A tryptophan in a loop is the most distinctive residue of this site on the DUF6265 domain-containing protein from Parvularcula marina. It lies near strands bearing aromatic, aliphatic and acidic side chains. A 65-residue minibinder was mutated against this surface, and each trial was compared with the baseline, the best design up to that point. All structures, and every gain, loss or lack of change described here, were computed rather than measured.

Target sequence: MGAGAMLMSSAFAQNKSTEWSLDELAWLEGCWEGPAFDGFAKECWVTGPGGHMTGLLQLEEEGKIVFTEIFHLADFEEGPSLRVKHFNADMTSWEEKDGFHAFKLQRTEPGLGVFSGLTLRLEEDGRQTIELVLTNNEGERWTEAIVYERVSGPAK

Starting binder sequence: MLIPSMDKKGYRVELYRESDGTLEVRVRDKDDPSKKGSVDFPESEFLPENLFRGTRLLIEDIKKQ

Predicted starting complex, target first:
């Protein structure tokens, strides 16, 4: 029995090229809430087939809905991404009929999703931090952060 | 107008899509509509953070009119 052959096989087997796994974002499932912008946000996620997750955000200010968002997090034909559309309280959309924003998924780690311009982090205390990196027409960049607490499941 | 307006403490905020595909945020004083301003974004940059930041900056400019 050749011990050297086993050592070479194990060395080659350790280098997978995949930098992401949607399973590492499953912690998003459920509901979250916290201050966002000039108001208060509630955001909920459900798990679907193949690791596809669907989400909803509601932003409230002074007792009125300012906007809502619908999310799809999936491995789309062009690669994994978080897609979002924005809607007013009357269901008119911000984007064109076939339009959406996309944050391409770049890598995951336990409790971490790094997207193009967006990072989702599960903190050790169970809160979620969302960091957005924004760029305007003049090339200025800045970061916004939103911190959510997990909402307990519905009680009867 | 692309989306319904929203109010920000006595200011009206409206969103329009321009013919070149950019999105324009327009802000005006509700009590004196001649006090107004606007800022444009490409659609790829139009996220709530830009809307709220742009609105805040426009309100500050209107207060100086």
């Amino acid at each position: 029995m050749g011990a050297g052959a086993m050592l070479m096989s194990s060395a080659f087997a350790q280098n997978k090229s995949t930098e992401w796994s949607l399973d590492e974002l499953a912690w998003l499932e459920g509901c979250w809430e916290g201050p966002a912008f000039d108001g208060f946000a509630k955001e909920c996620w459900v798990t679907g087939p193949g690791g596809h997750m669907t989400g909803l955000l509601q932003l409230e200010e002074e007792g009125k809905i300012v906007f809502t968002e619908i999310f799809h997090l999936a491995d789309f034909e062009e690669g994994p991404s978080l897609r979002v559309k924005h809607f007013n309280a009357d269901m008119t959309s911000w984007e064109e009929k076939d339009g959406f924003h996309a944050f391409k998924l770049q890598r995951t780690e336990p409790g971490l999703g790094v997207f193009s311009g967006l990072t989702l982090r599960l903190e050790e205390d169970g809160r979620q931090t969302i960091e957005l990196v924004l760029t305007n027409n003049e090339g200025e960049r800045w970061t916004e952060a939103i911190v959510y607490e997990r909402v307990s499941g519905p009680a009867k | 107008m692309l989306i319904p307006s929203m109010d920000k403490k006595g200011y009206r905020v409206e969103l329009y899509r321009e013919s070149d595909g950019t999105l324009e945020v327009r802000v005006r004083d509700k009590d004196d509509p001649s006090k107004k301003g606007s800022v444009d974004f490409p659609e790829s940059e139009f996220l709530p953070e830009n809307l709220f930041r742009g609105t805040r900056l426009l309100i500050e400019d209107i207060k100086k009119q």

In the starting model, binder Ile3, Arg17, Phe46, Pro48 and Leu51 gathered around that tryptophan, target Trp94. The binder's first helix lay against target Phe37 and nearby residues, while binder Lys8 formed salt bridges with target Asp38 and Glu61.

## Trial 1: Phe46Tyr

Phe46Tyr was predicted to be deleterious. In the binder loop preceding the first helix, Phe46 had rested against target Trp94 and made a backbone hydrogen bond to target His101. Tyrosine adds only a hydroxyl, but the mutant could not be placed reliably on the target, so the contacts offered no explanation.

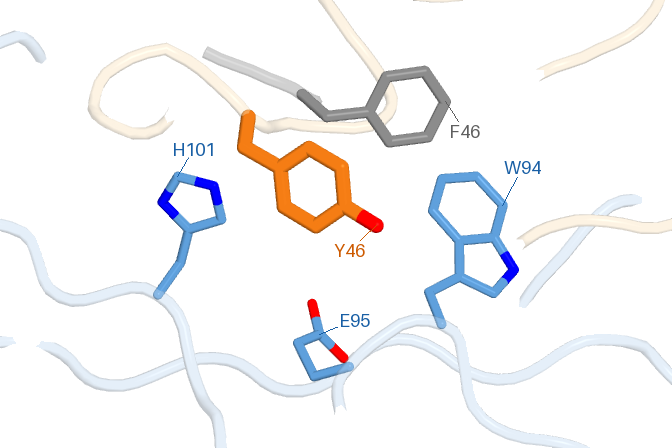
Phe46Tyr near target Trp94, Glu95 and His101, with the old side chain in gray, the new one in orange and target residues in blue. The close-ups each come from a single predicted structure, whose polar contacts are dashed; the description keeps to bonds found in a majority of the models.

## Trial 2: Pro4Leu

With Pro4Leu, the modelled interface improved greatly. Proline, in the binder's first strand, had touched target Asn88. Leucine lay against target Trp94 instead, and binder Ile3 gained a backbone hydrogen bond to Asn88. Nonpolar contact with the indole ring and release from proline's backbone constraint may both have helped. This design became the baseline.

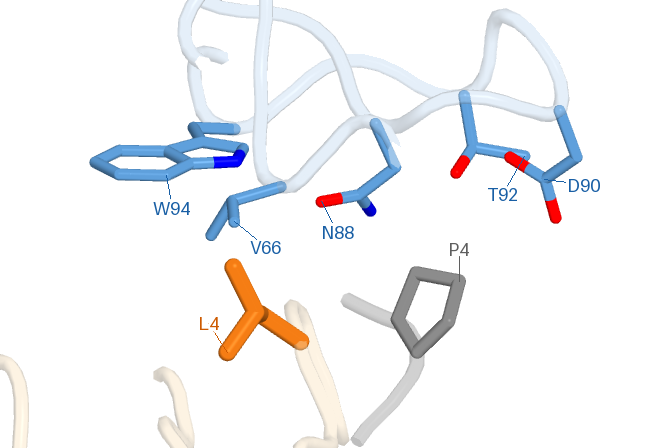
Pro4Leu with target Val66, Asn88 and Trp94.

## Trial 3: Leu4Asn

Leu4Asn was predicted to be strongly deleterious. Asparagine kept contact with target Trp94 and added a hydrogen bond to target Asn88, while binder Leu15 also reached Trp94. A small polar amide probably covered the indole less well than leucine, at a cost the hydrogen bond did not repay. Leu4 was retained.

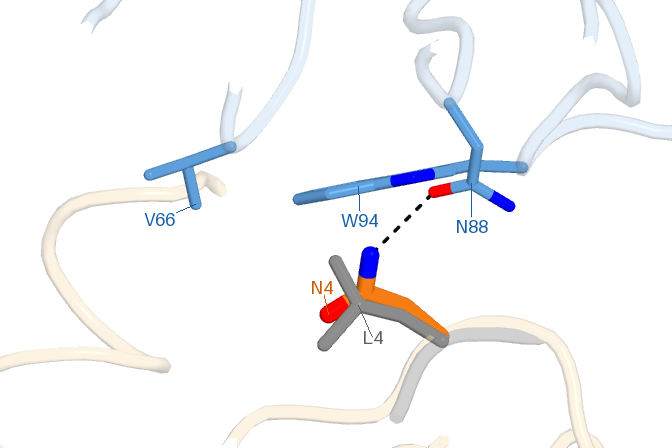
Leu4Asn beside target Val66, Asn88 and Trp94.

## Trial 4: Lys8Arg and Leu47Val

When Lys8Arg and Leu47Val were combined, the modelled interface deteriorated sharply. Arginine in the first strand preserved the salt bridges to target Asp38 and Glu61. At loop position 47, the shorter valine still met target His101 and Phe103 but no longer reached Leu134. That lost hydrophobic contact was a plausible cause, although neither mutation was tested alone. Both were discarded.

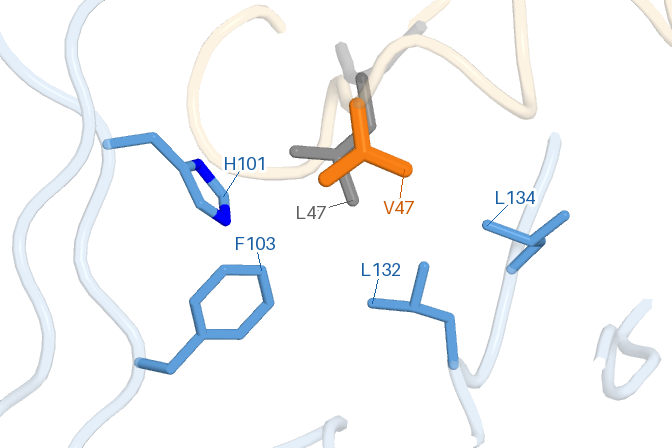
Leu47Val with target His101, Phe103, Leu132 and Leu134.

## Trial 5: Arg53Tyr

Arg53Tyr was predicted to be deleterious. Arginine in the first helix had lain against target Trp142, and tyrosine kept that contact while adding target Asn136. The contacts alone did not explain the decline, though a positive charge beside an indole ring can be favorable. Arg53 stayed in place.

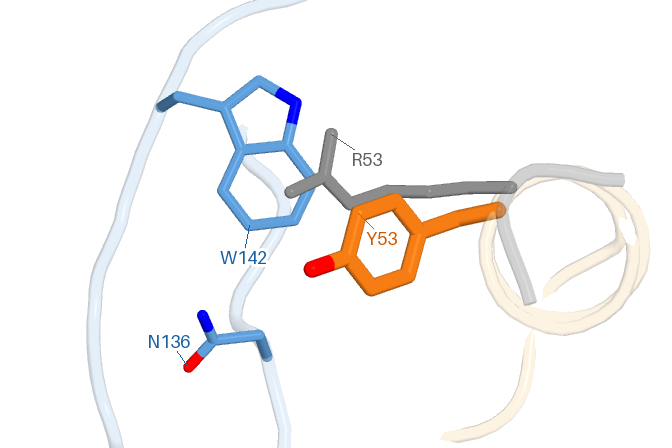
Arg53Tyr next to target Asn136 and Trp142.

## Trial 6: Phe52Tyr

The modelled interface improved with Phe52Tyr. This helix residue had contacted target Phe37, Leu59 and Phe67. Tyrosine kept Phe37, exchanged the others for Asp38 and Glu61, and formed a hydrogen bond to Glu61. An aromatic ring with a polar tip appeared to suit this boundary between hydrophobic and acidic surface. Tyr52 was carried forward.

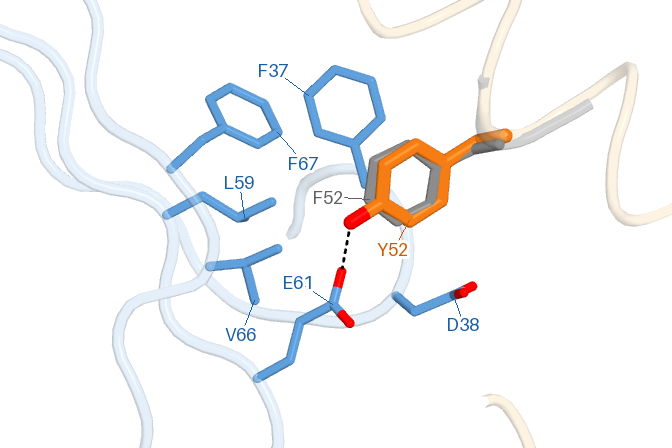
Phe52Tyr among target Phe37, Asp38, Leu59, Glu61 and Phe67.

## Trial 7: Thr22Ile and Asn50His

Together, Thr22Ile and Asn50His were predicted to be beneficial. Position 22, in the third strand, had no persistent target contact before or after. In the helix, Asn50 had only grazed the target, whereas histidine settled against target Leu134 and Trp142 and hydrogen-bonded to the backbone of Thr135. A ring able both to pack and to bond was a plausible source of the gain, but an indirect effect of Ile22 could not be excluded. Both entered the baseline.

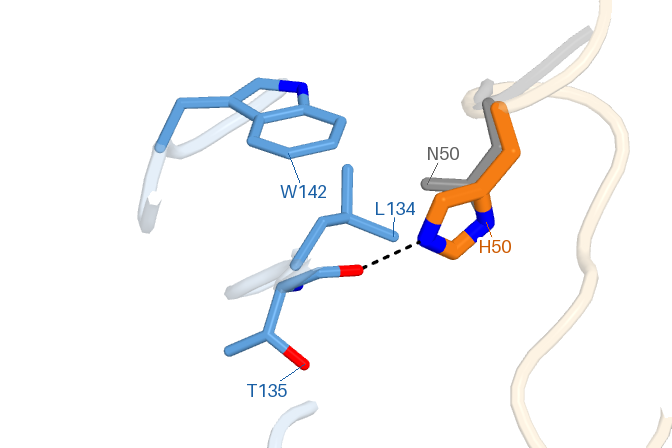
Asn50His with target Leu134, Thr135 and Trp142.

## Trial 8: Phe41Asn and Ser44Phe

The pairing of Phe41Asn and Ser44Phe caused the modelled interface to deteriorate markedly. Phe41, in the fourth strand, had leaned on target Asn136, which the smaller asparagine only brushed. In the following loop, Phe44 lost serine's faint contact with target His101 and found no steady partner. Binder Phe46 also came away from target Trp94. Packing thus appeared to loosen along this segment, and the pair was rejected.

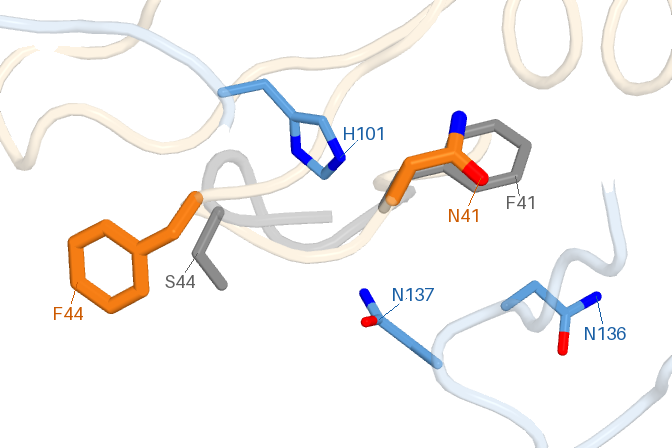
Phe41Asn and Ser44Phe near target His101, Asn136 and Asn137.

## Trial 9: Glu49Phe

Glu49Phe was predicted to be neutral. At this helix position, phenylalanine kept glutamate's contacts with target Phe37, Leu132, Leu134 and Glu144, and added Ile146. An aromatic ring would be expected to suit this largely nonpolar patch, but binder Phe41 and Pro42 lost contact with target Asn136 and Asn137, respectively, perhaps cancelling any gain. The baseline was unchanged.

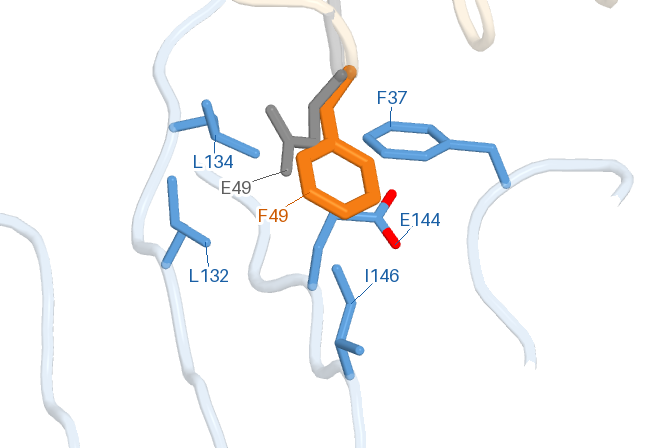
Glu49Phe with target Phe37, Leu132, Leu134, Glu144 and Ile146.

## Trial 10: Arg17Ile

The modelled interface deteriorated with Arg17Ile. From the second strand, arginine had formed a hydrogen bond to the backbone of target Trp94 and a salt bridge with target Glu96. Isoleucine, short and uncharged, made neither and scarcely reached Glu96. New contact between binder Leu15 and Trp94 apparently did not compensate, and Arg17 was kept.

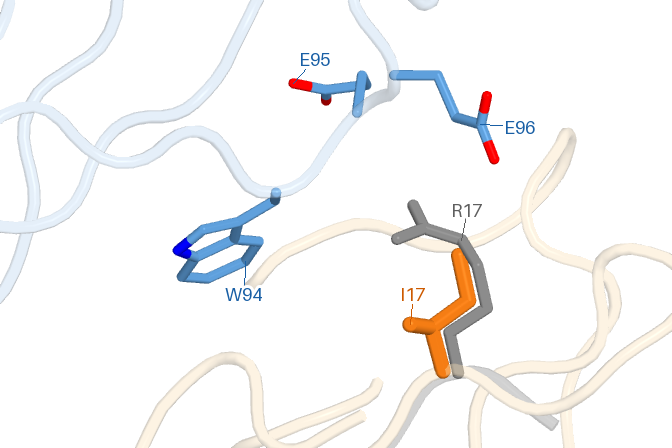
Arg17Ile beside target Trp94, Glu95 and Glu96.

## Trial 11: Tyr52Glu

Tyr52Glu was predicted to be deleterious. Glutamate still touched target Phe37, but lost tyrosine's contact with Asp38 and its hydrogen bond to Glu61. It also placed a negative charge close to target Glu144. Loss of the ring and electrostatic repulsion probably both contributed, and Tyr52 remained.

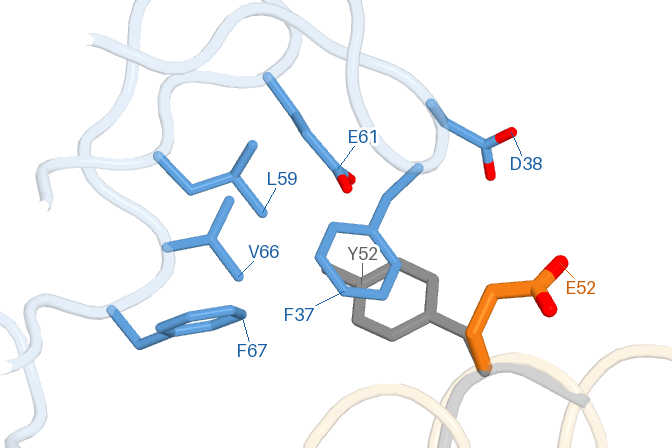
Tyr52Glu with target Phe37, Asp38 and Glu61.

## Trial 12: Leu4Met, Glu43Asp and Phe46Trp

Leu4Met, Glu43Asp and Phe46Trp were jointly predicted to be deleterious. Met4 kept contact with target Trp94 and added Asn88, while loop residue 43 remained at the fringe of target His101. Trp46 contacted target His86, Trp94 and His101, with a hydrogen bond to the last. Binder Phe41 lost target Asn136, but the otherwise broader contacts did not explain the decline. None of these mutations was adopted.

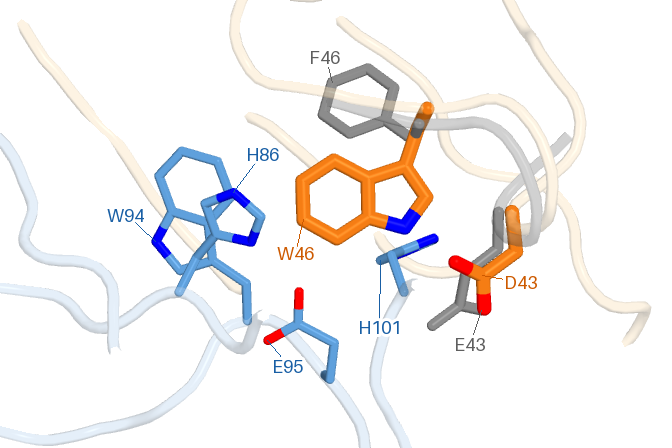
Phe46Trp and Glu43Asp near target His86, Trp94 and His101.

## Trial 13: Leu4His, Asp20Gly and Glu49Phe

With Leu4His, Asp20Gly and Glu49Phe, the modelled interface improved. His4 kept contact with target Trp94, added Val66 and hydrogen-bonded to Asn88, offering a polar group as asparagine had, but on a ring with more packing surface. Loop position 20 stayed clear of the target. Phe49 gained target Ile146 and gave up Leu132.

Elsewhere, binder Leu15 reached Trp94, Arg17 lost its salt bridge to target Glu96, and Phe41 and Pro42 lost their contacts with target Asn136 and Asn137. Because Glu49Phe alone had been neutral, the gain probably required His4, Gly20 or their combination with Phe49. All three were carried forward.

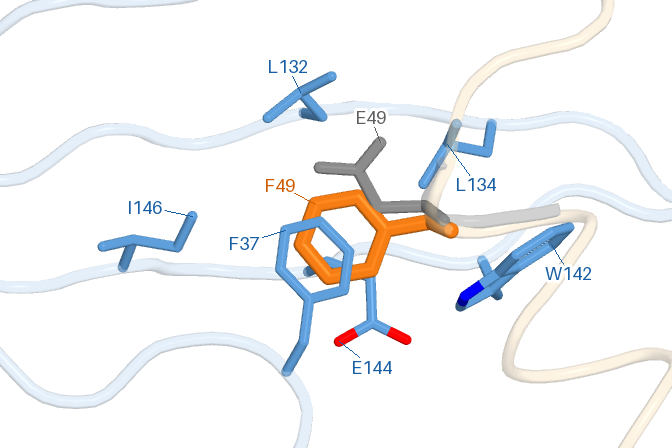
Glu49Phe among target Phe37, Leu132, Leu134, Glu144 and Ile146.

## Trial 14: Ile3Gln, Arg17Met and Phe46Leu

The combination of Ile3Gln, Arg17Met and Phe46Leu was predicted to be strongly deleterious. Gln3, in the first strand, kept isoleucine's contacts and added a hydrogen bond to the backbone of target Trp94. Met17 lost arginine's bond to that backbone and its contact with target Glu96. Leu46 moved onto target Phe103, Leu132 and Leu134, while binder Leu47 left Phe103 and Leu134 for Trp94, and His50 lost its bond to target Thr135. The loop appeared to have rearranged unfavorably, and the baseline was retained.

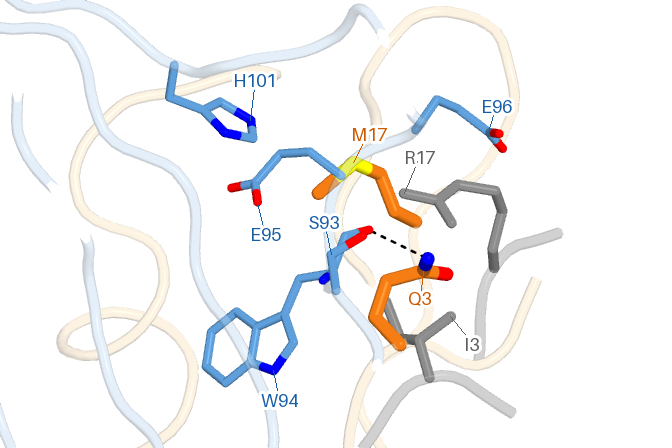
Ile3Gln and Arg17Met with target Trp94, Glu96 and His101.

## Trial 15: Ile3Leu, Phe41Tyr and Phe46Asn

After Ile3Leu, Phe41Tyr and Phe46Asn, the modelled interface deteriorated. Leu3 added a backbone hydrogen bond to target Trp94, and residue 41 shifted from target Asn137 to Asn136. Asn46 touched target Leu134, which binder Leu47 abandoned along with Phe103, while binder Glu45 moved against target His101 and Phe103. Polar residues thus replaced leucine on a hydrophobic patch, a likely cost that could not be assigned to one mutation. The set was discarded.

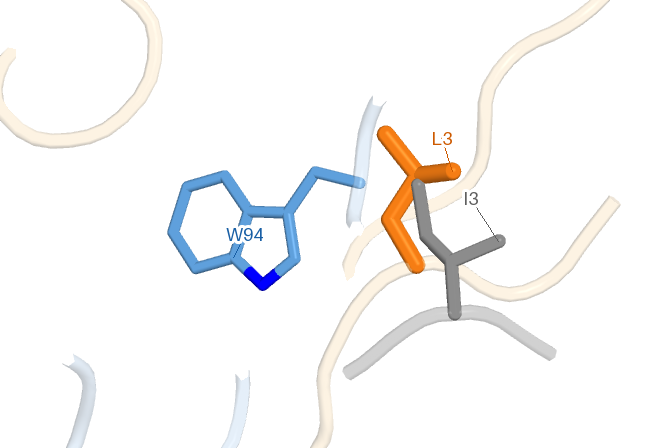
Ile3Leu beside target Trp94.

## Trial 16: Pro48Met and His50Leu

A strongly deleterious effect was predicted for Pro48Met with His50Leu. At the start of the helix, Pro48 had nestled among target Phe37, Phe67, His86 and Trp94, and methionine lost Trp94. Leu50 kept target Leu134 but lost Trp142 and the hydrogen bond to Thr135, which its side chain cannot form. Either loss may have mattered, and neither mutation was kept.

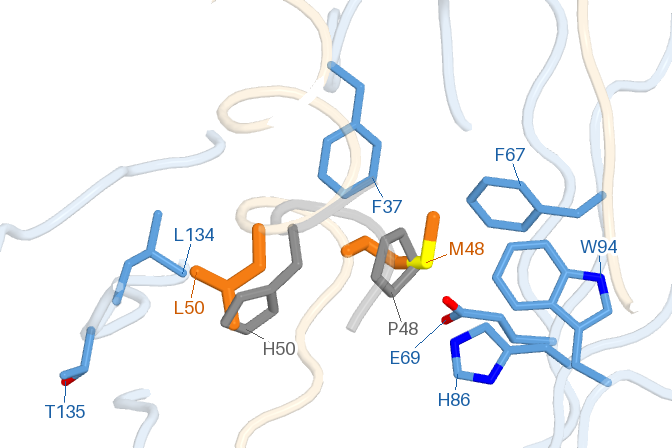
Pro48Met and His50Leu with target Phe37, Phe67, His86, Trp94, Leu134 and Thr135.

## Trial 17: Arg17Glu

Arg17Glu was predicted to be deleterious. Glutamate lost the hydrogen bond to the backbone of target Trp94 and the contact with Glu96. Binder Leu47 also left target Phe103 and Leu134, and His50 lost its bond to target Thr135. As with isoleucine and methionine, the absence of a long, positively charged hydrogen-bond donor probably counted against the design. Arg17 was retained.

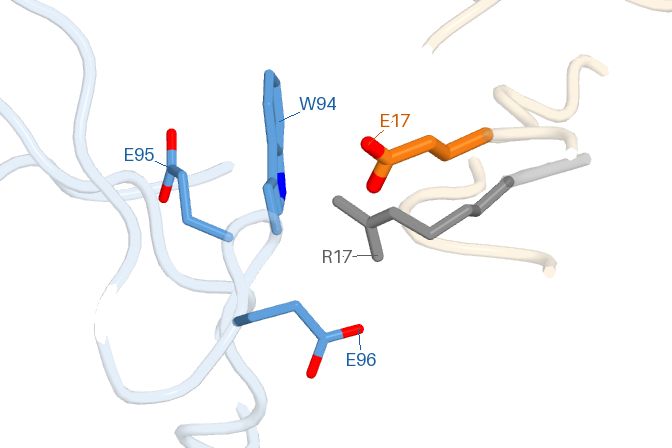
Arg17Glu near target Trp94, Glu95 and Glu96.

## Trial 18: Val39Asn, Glu43Asn and Pro48Phe

The modelled interface deteriorated severely with Val39Asn, Glu43Asn and Pro48Phe. Residue 39, in the fourth strand, lost its slight contact with target Asn137, while Asn43 gained a hydrogen bond to target His101. Phe48 kept target Phe37 and Phe67 but lost His86 and Trp94. Nearby, binder Leu47, Phe49 and His50 lost interactions with target Leu134, Ile146 and Thr135, respectively. The bulky ring may have unseated the helix, although its effect was not isolated. These mutations were rejected.

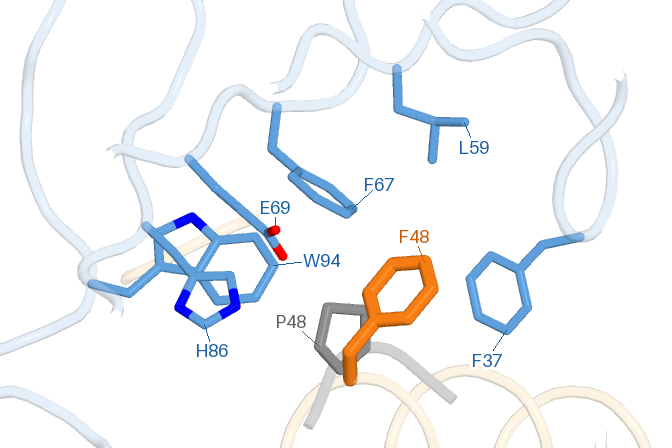
Pro48Phe among target Phe37, Phe67, His86 and Trp94.

## The resulting design

The best design overall came from trial 13. It differed from the start by Pro4His, Asp20Gly, Thr22Ile, Glu49Phe, Asn50His and Phe52Tyr, and its interface was confidently modelled and predicted to be greatly improved.

Final binder sequence: MLIHSMDKKGYRVELYRESGGILEVRVRDKDDPSKKGSVDFPESEFLPFHLYRGTRLLIEDIKKQ

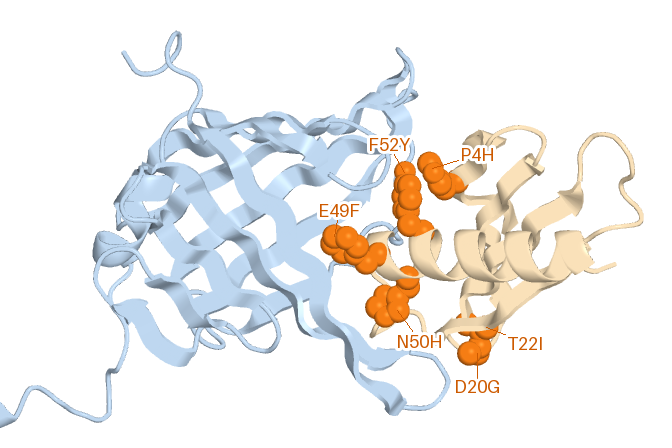
The whole final complex, with the target in pale blue, the binder in pale orange and side chains that differ from the start as orange spheres.

## What the predictions favored

The predictions favored a binder that surrounded target Trp94 with Ile3, Leu15, Pro48 and a sizeable residue at position 4, either leucine or, in its tested combination, histidine. They also favored arginine at position 17, donating a hydrogen bond to the Trp94 backbone beside target Glu96. Binder Lys8 paired with target Asp38 and Glu61.

Along the loop and helix, the preferred designs had Leu47 reaching target Phe103 and Leu134, a compact Pro48 in the aromatic pocket, His50 bonding to the target Thr135 backbone, Tyr52 linking target Phe37 and Glu61, and Arg53 against target Trp142. Position 49 accepted glutamate or phenylalanine. Support for Leu47, Pro48 and His50 came only from combined mutations.

The predictions argued against proline or asparagine at position 4, acidic residues at 17 or 52, and replacement of Arg17 or Arg53. Every design that replaced Phe46 also fared worse, although that residue made little target contact in the final model. Added hydrogen bonds appeared most useful when the surrounding packing was preserved.